Replacements in a minibinder against a DUF2794 protein

The target is a DUF2794 domain-containing protein from Pseudomonadota.

Target sequence: MSESETPQSQQAGGVIAFPSPAKTPTVTFDRRELAELLNLYGRMVALGEWRDYAIDFLKDKAQFSVYRRSSEVPLYRFVKDPALAKRQGAYSVVAATGLVLKRGPDLSRVLRVVDKRLSVVS

Starting binder sequence: SRERRRRAMRAFIRHLRFLLYMIERAGGDPELVEELRRILKNNIRTFIREFVSDPSELLRLLEEVGDDEFEKFLEIFREVLEEEERQ

The two are predicted to dock like this:
């Protein structure tokens, strides 16, 4: 019937798709993952580094995109891909160029690559 | 700079509006609603630490939001401010 992967994808400030149990299963962020992503975003937007974000729940992955300006290209994408869990790990950070900056099984560690507050002291 | 700080503050307010919207859309999942509310309060604490040295500027920015959401923001901000002052 529908082969559409019509995940609801919205930028912050627009209409949000936190759908009730969808008729087409999608990959989502769980409560802990949302807390890590949204709390990181709150810190970075407060620092003036990021200005907008979008959350996409797709058939194969969930992604959290962050933007510096109302650009069409995200500055970073934080991706959860369960198919990669047994290989390099389910989580990755992708730069605007498409370069994967970090992959791993631990979202907190993967997010360190962009979180300036978590830089090593020494 | 002050211009950069004001721009960050506006983006943060937009983020808080988005969190409120997510909470409303998550209404059929009480555990998700509770987690989103915890996230919202934690983000408001971050906002207060970074921006609120001048409550009059905060109120002015909330008035610039200028819609049905203003009352909700004010109520939540007051609740968090009271929690932070007990510290």
């Amino acid at each position: 019937m529908s082969e559409s992967e019509t995940p609801q994808s919205q930028q912050a400030g627009g209409v949000i798709a936190f759908p009730s149990p969808a008729k087409t299963p999608t990959v989502t962020f769980d409560r802990r993952e949302l807390a890590e992503l949204l709390n990181l975003y709150g810190r970075m937007v407060a620092l003036g580094e990021w200005r907008d974000y979008a959350i996409d729940f797709l058939k194969d992955k969930a992604q959290f995109s962050v933007y510096r300006r109302s650009s069409e290209v995200p500055l970073y994408r934080f991706v959860k891909d369960p198919a990669l869990a047994k290989r390099q790990g389910a989580y990755s950070v992708v730069a605007a160029t498409g370069l994967v900056l970090k992959r791993g099984p631990d979202l907190s560690r993967v997010l360190r690559v962009v979180d300036k507050r978590l830089s090593v002291v020494s | 700079s002050r211009e950069r700080r004001r721009r960050a503050m506006r983006a943060f307010i937009r983020h808080l509006r988005f969190l409120l919207y997510m909470i409303e859309r998550a209404g059929g999942d009480p555990e998700l609603v509770e987690e989103l509310r915890r996230i919202l309060k934690n983000n408001i604490r971050t906002f207060i630490r970074e921006f609120v040295s001048d409550p009059s500027e905060l109120l002015r920015l909330l008035e610039e939001v200028g819609d049905d959401e203003f009352e909700k923001f004010l109520e939540i901000f007051r609740e968090v401010l009271e929690e932070e002052e007990r510290q």

All structures and changes in binding described here are computed predictions, and none has been measured.

The first step puts arginine in place of the binder's Glu35, and the result is a large predicted loss. The glutamate rests against target Arg31, whereas the arginine pairs with target Glu36 but also sits near the positive charge of target Arg32. The binder shifts, and its His15 loses a hydrogen bond to target Tyr53. An acid probably suits this arginine-bearing patch better. The starting design remains the current lead.

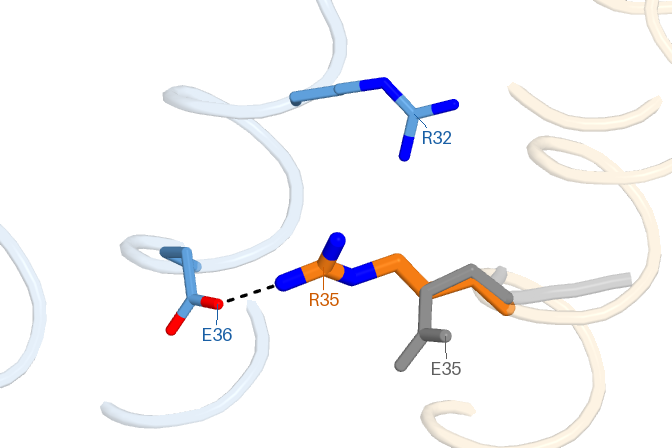
Arginine (orange) in place of Glu35 (gray), with target Arg32 and Glu36 (blue). The close-ups each come from a single predicted structure, whose polar contacts are dashed; only those that persist from model to model count as bonds in the text.

Tyrosine in place of binder Phe12 comes out far behind in the prediction. The phenylalanine only grazes target Val45, while the tyrosine lies against Gly42, Val45 and Ala46. However, binder His15 parts from target Tyr53, and binder Arg7 stops packing against target Arg51. Making room for the hydroxyl may cost more than the added contact returns.

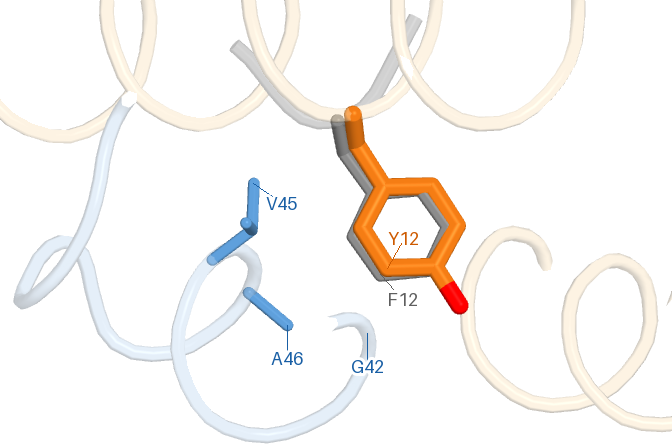
Tyrosine in place of Phe12, with target Gly42, Val45 and Ala46.

Phenylalanine in place of binder Leu36 is predicted to diminish binding sharply. The leucine meets target Phe18, but the larger ring meets Ala35 instead. The binder moves, separating its His15 from target Tyr53 and its Tyr21 from target Ile16, which suggests that the original arrangement cannot accommodate the ring.

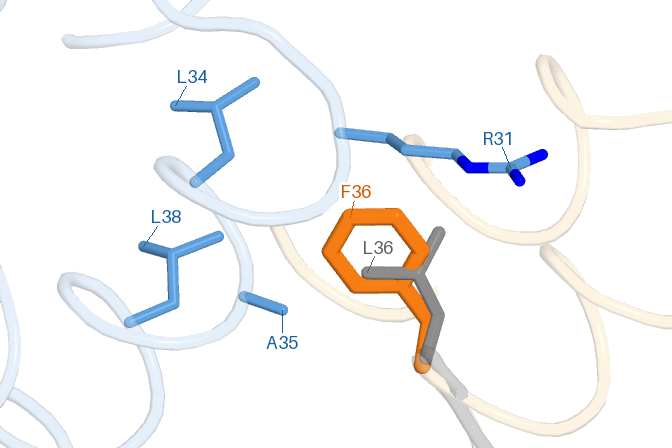
Phenylalanine in place of Leu36, with target Arg31, Leu34, Ala35 and Leu38.

Glutamate in place of binder Arg7 brings a large predicted loss. The arginine lies against target Arg51 despite their like charges, so an acid looks attractive, yet the glutamate hardly reaches that residue. The binder slips, and its His15 and Tyr21 again lose target Tyr53 and Ile16. In this design, the arginine's packing may help steady the binder.

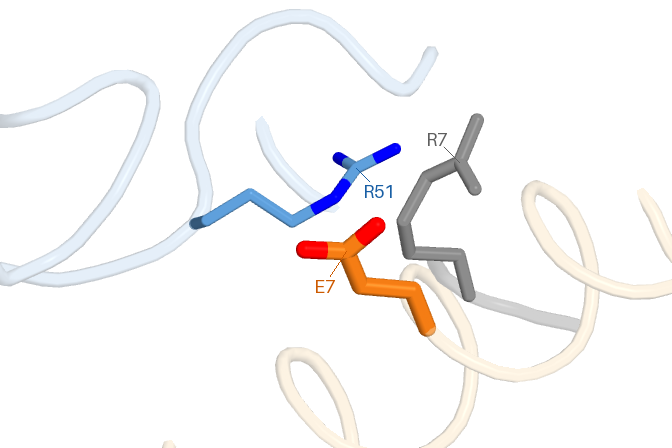
Glutamate in place of Arg7, with target Arg51.

Threonine in place of binder Leu32 is predicted to be very damaging. The leucine sits against target Phe18 and Arg31. The variant cannot be placed on the target reliably, so there are no new contacts to read, but a short, polar side chain plausibly fails to supply the same hydrophobic cover.

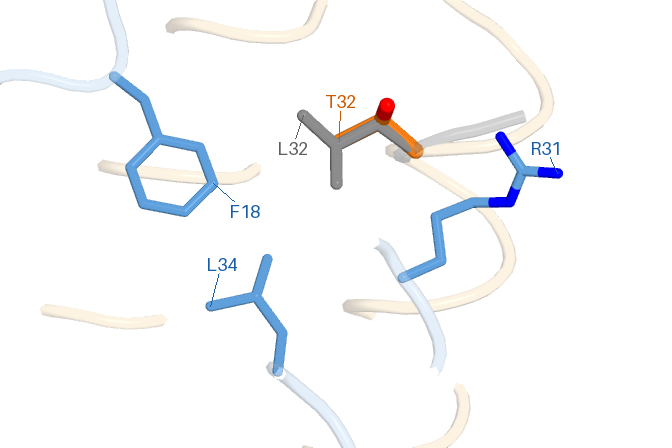
Threonine in place of Leu32, overlaid on the earlier pose, with target Phe18, Arg31 and Leu34.

Isoleucine in place of binder Glu50 gives a predicted gain. The glutamate touches target Ala46, and the isoleucine keeps that contact while adding Leu47. Both target residues are nonpolar, so a hydrocarbon side chain is probably a better neighbour than a carboxylate. This design becomes the current lead.

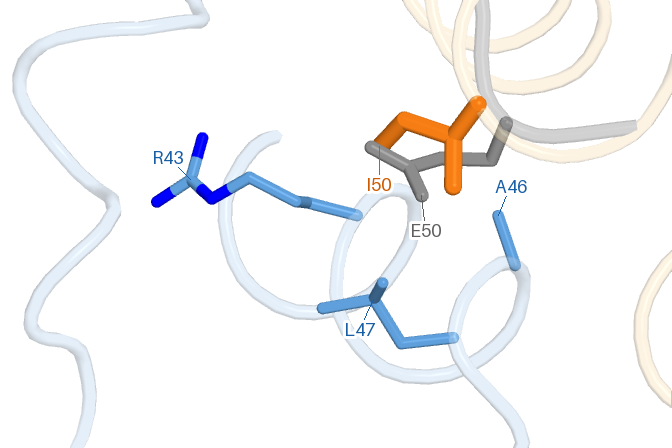
Isoleucine in place of Glu50, with target Arg43, Ala46 and Leu47.

Isoleucine in place of binder Ala8 is predicted to boost binding. The alanine scarcely reaches target Val45 and Gly48, whereas the isoleucine settles against Ala46 and Gly48. It seems to fill spare room at the end of the target helix that binder Ile50 also covers. The current lead now carries both isoleucines.

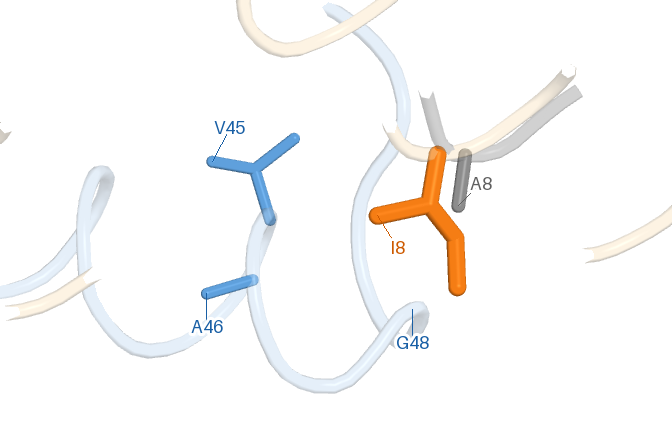
Isoleucine in place of Ala8, with target Val45, Ala46 and Gly48.

Glutamate in place of binder Arg7, tried on this new lead, comes out level in the prediction. This time a salt bridge to target Arg51 replaces the like-charge contact. Meanwhile binder Arg4 loses its hydrogen bond to the backbone of target Leu47 and ends up near Arg51, perhaps cancelling the benefit. The isoleucines may be what lets the binder keep its position now. The lead retains Arg7.

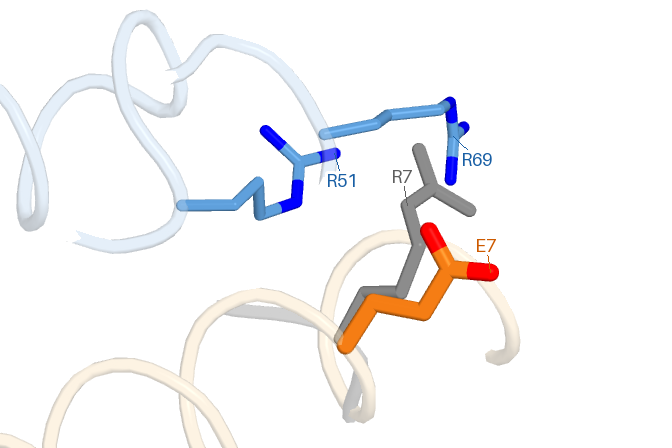
Glutamate in place of Arg7, with target Arg51 and Arg69.

Lysine in place of binder Arg4 is predicted to be tolerated, with no real gain. The hydrogen bond to the backbone of target Leu47 disappears, and the lysine finds no lasting partner. That bond apparently contributes little, and the lead is unchanged.

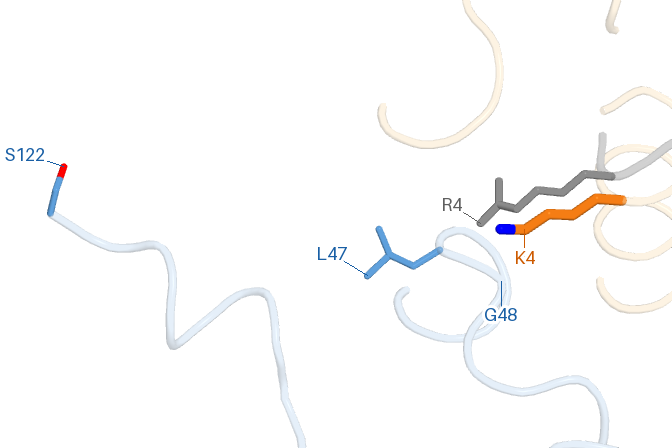
Lysine in place of Arg4, with target Leu47, Gly48 and Ser122.

With glutamate in place of binder Phe12, the design falls far behind in the prediction. Either side chain only brushes target Val45, so direct contact does not explain this. The binder shifts, its Glu31 stops packing against target Arg31, and its Asn43 loses a hydrogen bond to the backbone of target Gly42. The phenylalanine may support the binder's own structure in a way that a charged residue cannot.

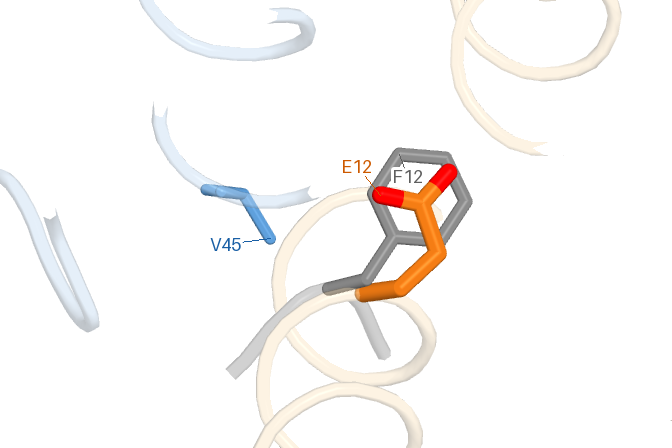
Glutamate in place of Phe12, with target Val45.

Arginine in place of binder Asn42 leaves predicted binding about the same. A hydrogen bond to target Asn39 gives way to packing against that residue, seemingly at little cost. The replacement is not carried forward.

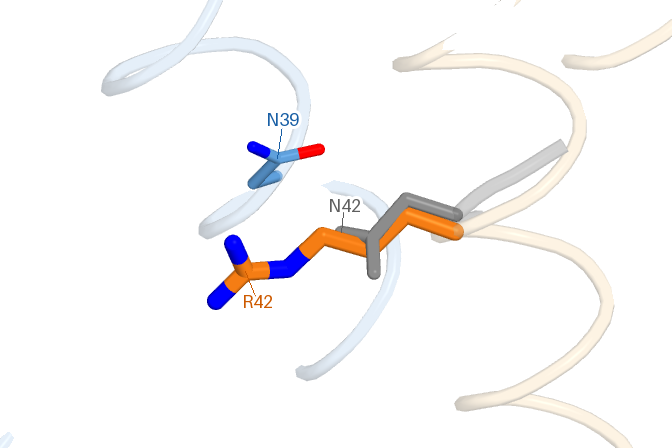
Arginine in place of Asn42, with target Asn39.

The next step, phenylalanine in place of binder Ile39, produces a large predicted loss. The isoleucine fits against target Ala35 and Leu38. The ring keeps both and adds Asn39, but the binder is displaced, taking its Leu19 off target Leu38 and its His15 off target Tyr53. The site looks too snug for the extra bulk.

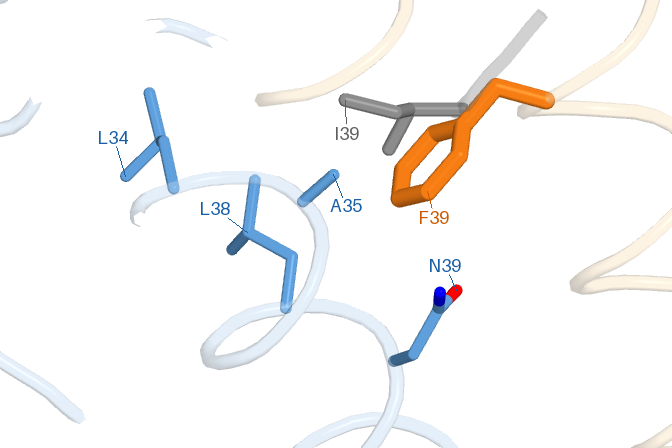
Phenylalanine in place of Ile39, with target Leu34, Ala35, Leu38 and Asn39.

Valine in place of binder Ile50 ties with the current lead in the prediction. In that lead the isoleucine touches target Arg43, Ala46 and Leu47, and valine keeps Ala46 and Leu47. Covering this nonpolar patch therefore seems to be what matters. Isoleucine stays.

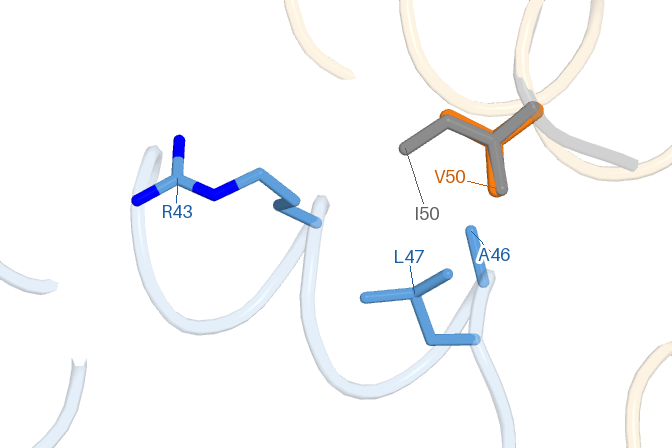
Valine in place of Ile50, with target Arg43, Ala46 and Leu47.

Aspartate in place of binder Thr46 is predicted to be neutral and is not kept. Both side chains lean on target Arg43, and no salt bridge appears despite the new negative charge. Binder Asn43 loses its bond to the backbone of target Gly42 without an evident penalty.

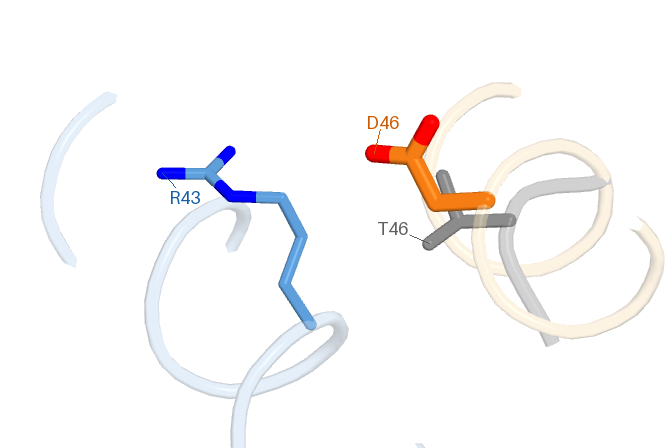
Aspartate in place of Thr46, with target Arg43.

Glycine in place of binder Asn42 makes little difference to the prediction. The position loses its hydrogen bond to target Asn39 and has no stable contact left, and binder Asn43 again lets go of target Gly42. Together with the arginine result, this suggests that binder Asn42 is dispensable, though the lead keeps it.

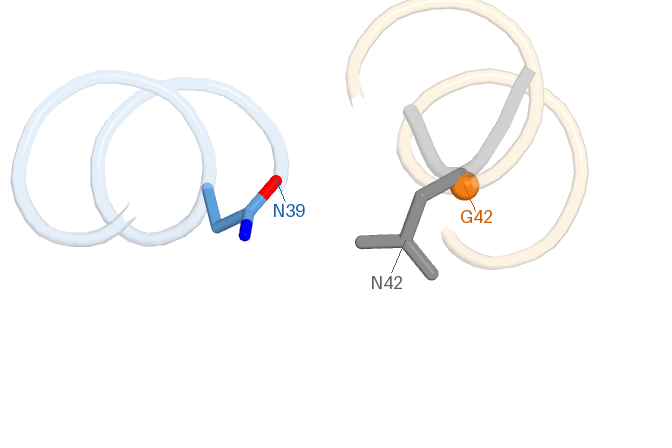
Glycine in place of Asn42, with target Asn39.

Tyrosine in place of binder Phe12, now with both isoleucines present, is again predicted to be very damaging. A glancing contact with target Val45 becomes packing against Gly42, Val45 and Ala46, while binder His15 loses target Tyr53 and binder Ala11 loses target Arg51. The isoleucines do not rescue this replacement as they seem to for glutamate at position 7.

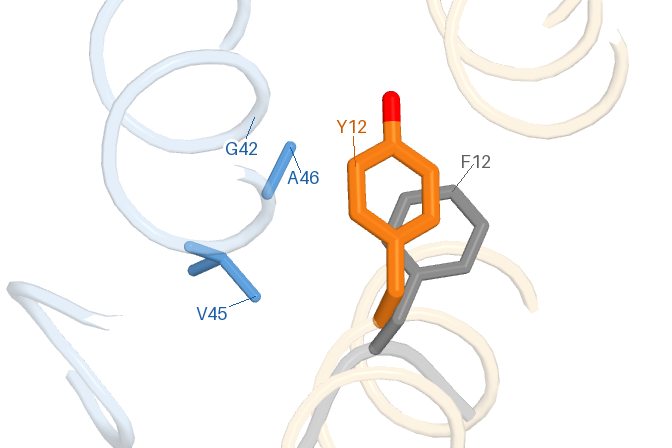
Tyrosine in place of Phe12, with target Gly42, Val45 and Ala46.

Histidine in place of binder Phe12 comes out far behind in the prediction, with no dependable placement on the target. The phenylalanine's faint contact with target Val45 cannot account for that. Tyrosine, glutamate and histidine all add polarity, so the position probably needs a wholly nonpolar side chain.

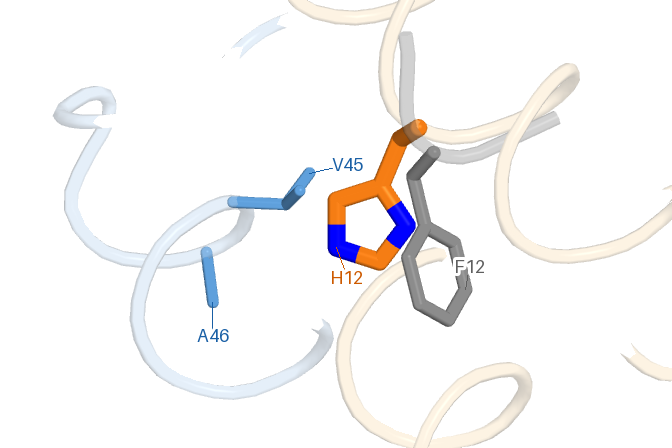
Histidine in place of Phe12, with target Val45 and Ala46.

Glutamine in place of binder Thr46 yields neither a predicted gain nor a loss. It keeps the packing against target Arg43 and adds hydrogen bonds to that residue and to the backbone of target Asn39, while binder Asn43 loses its bond to target Gly42. The new bonds may do little more than replace bonds to water. Threonine stays.

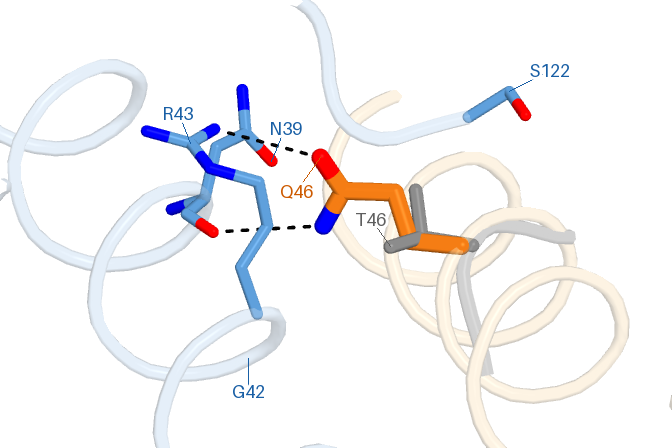
Glutamine in place of Thr46, with target Asn39, Gly42, Arg43 and Ser122.

Phenylalanine in place of binder Leu19 is predicted to diminish binding and is dropped. Both side chains rest on target Leu38, but with the ring, binder Glu31 no longer packs against target Arg31 and binder Asn43 loses target Gly42. The added bulk may nudge the binder's second helix without gaining a new partner.

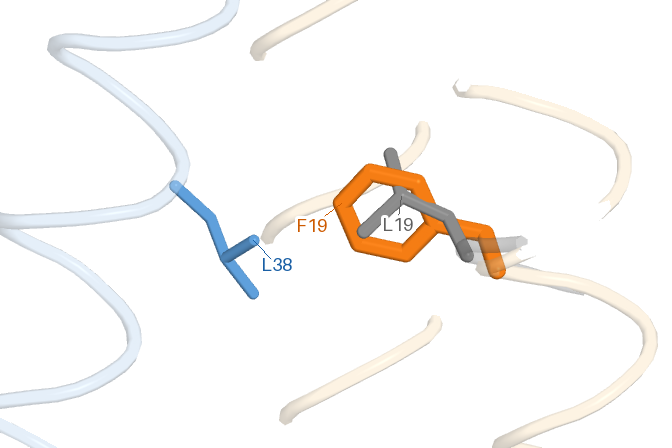
Phenylalanine in place of Leu19, with target Leu38.

The best design overall has isoleucine in place of both Ala8 and Glu50. It comes out far ahead of the start in the prediction, and its interface is modelled with confidence.

Final binder sequence: SRERRRRIMRAFIRHLRFLLYMIERAGGDPELVEELRRILKNNIRTFIRIFVSDPSELLRLLEEVGDDEFEKFLEIFREVLEEEERQ

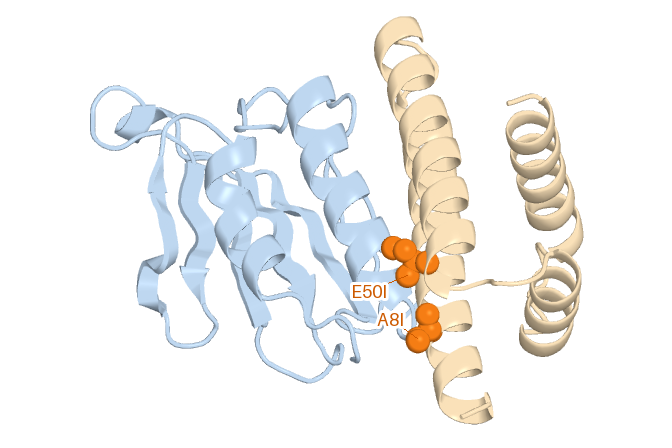
The final complex, with the target pale blue, the binder pale orange, and binder Ile8 and Ile50 as orange spheres.

Against this target, the predictions favor branched, nonpolar side chains around target Ala46, Leu47 and Gly48: isoleucine at binder position 8, and isoleucine or valine at 50. They also favor keeping binder His15 against target Tyr41 and Tyr53. Its hydrogen bond to Tyr53 vanishes in many of the large losses, although no step tests the histidine directly. Along the target helix from Arg31 to Leu38, they favor the binder's existing aliphatic Leu19, Leu32 and Ile39, with Leu36 alongside and glutamate over arginine at 35.

The things to avoid are phenylalanine at binder positions 19, 36 and 39, a short polar residue at 32, and added polarity at Phe12, however little it touches the target. Charge reversal at binder position 7 is at best neutral, and positions 4, 42 and 46 accept the replacements tried without benefit. Overall, predicted binding gains more from covering nonpolar surface while the binder stays seated than from adding hydrogen bonds or salt bridges.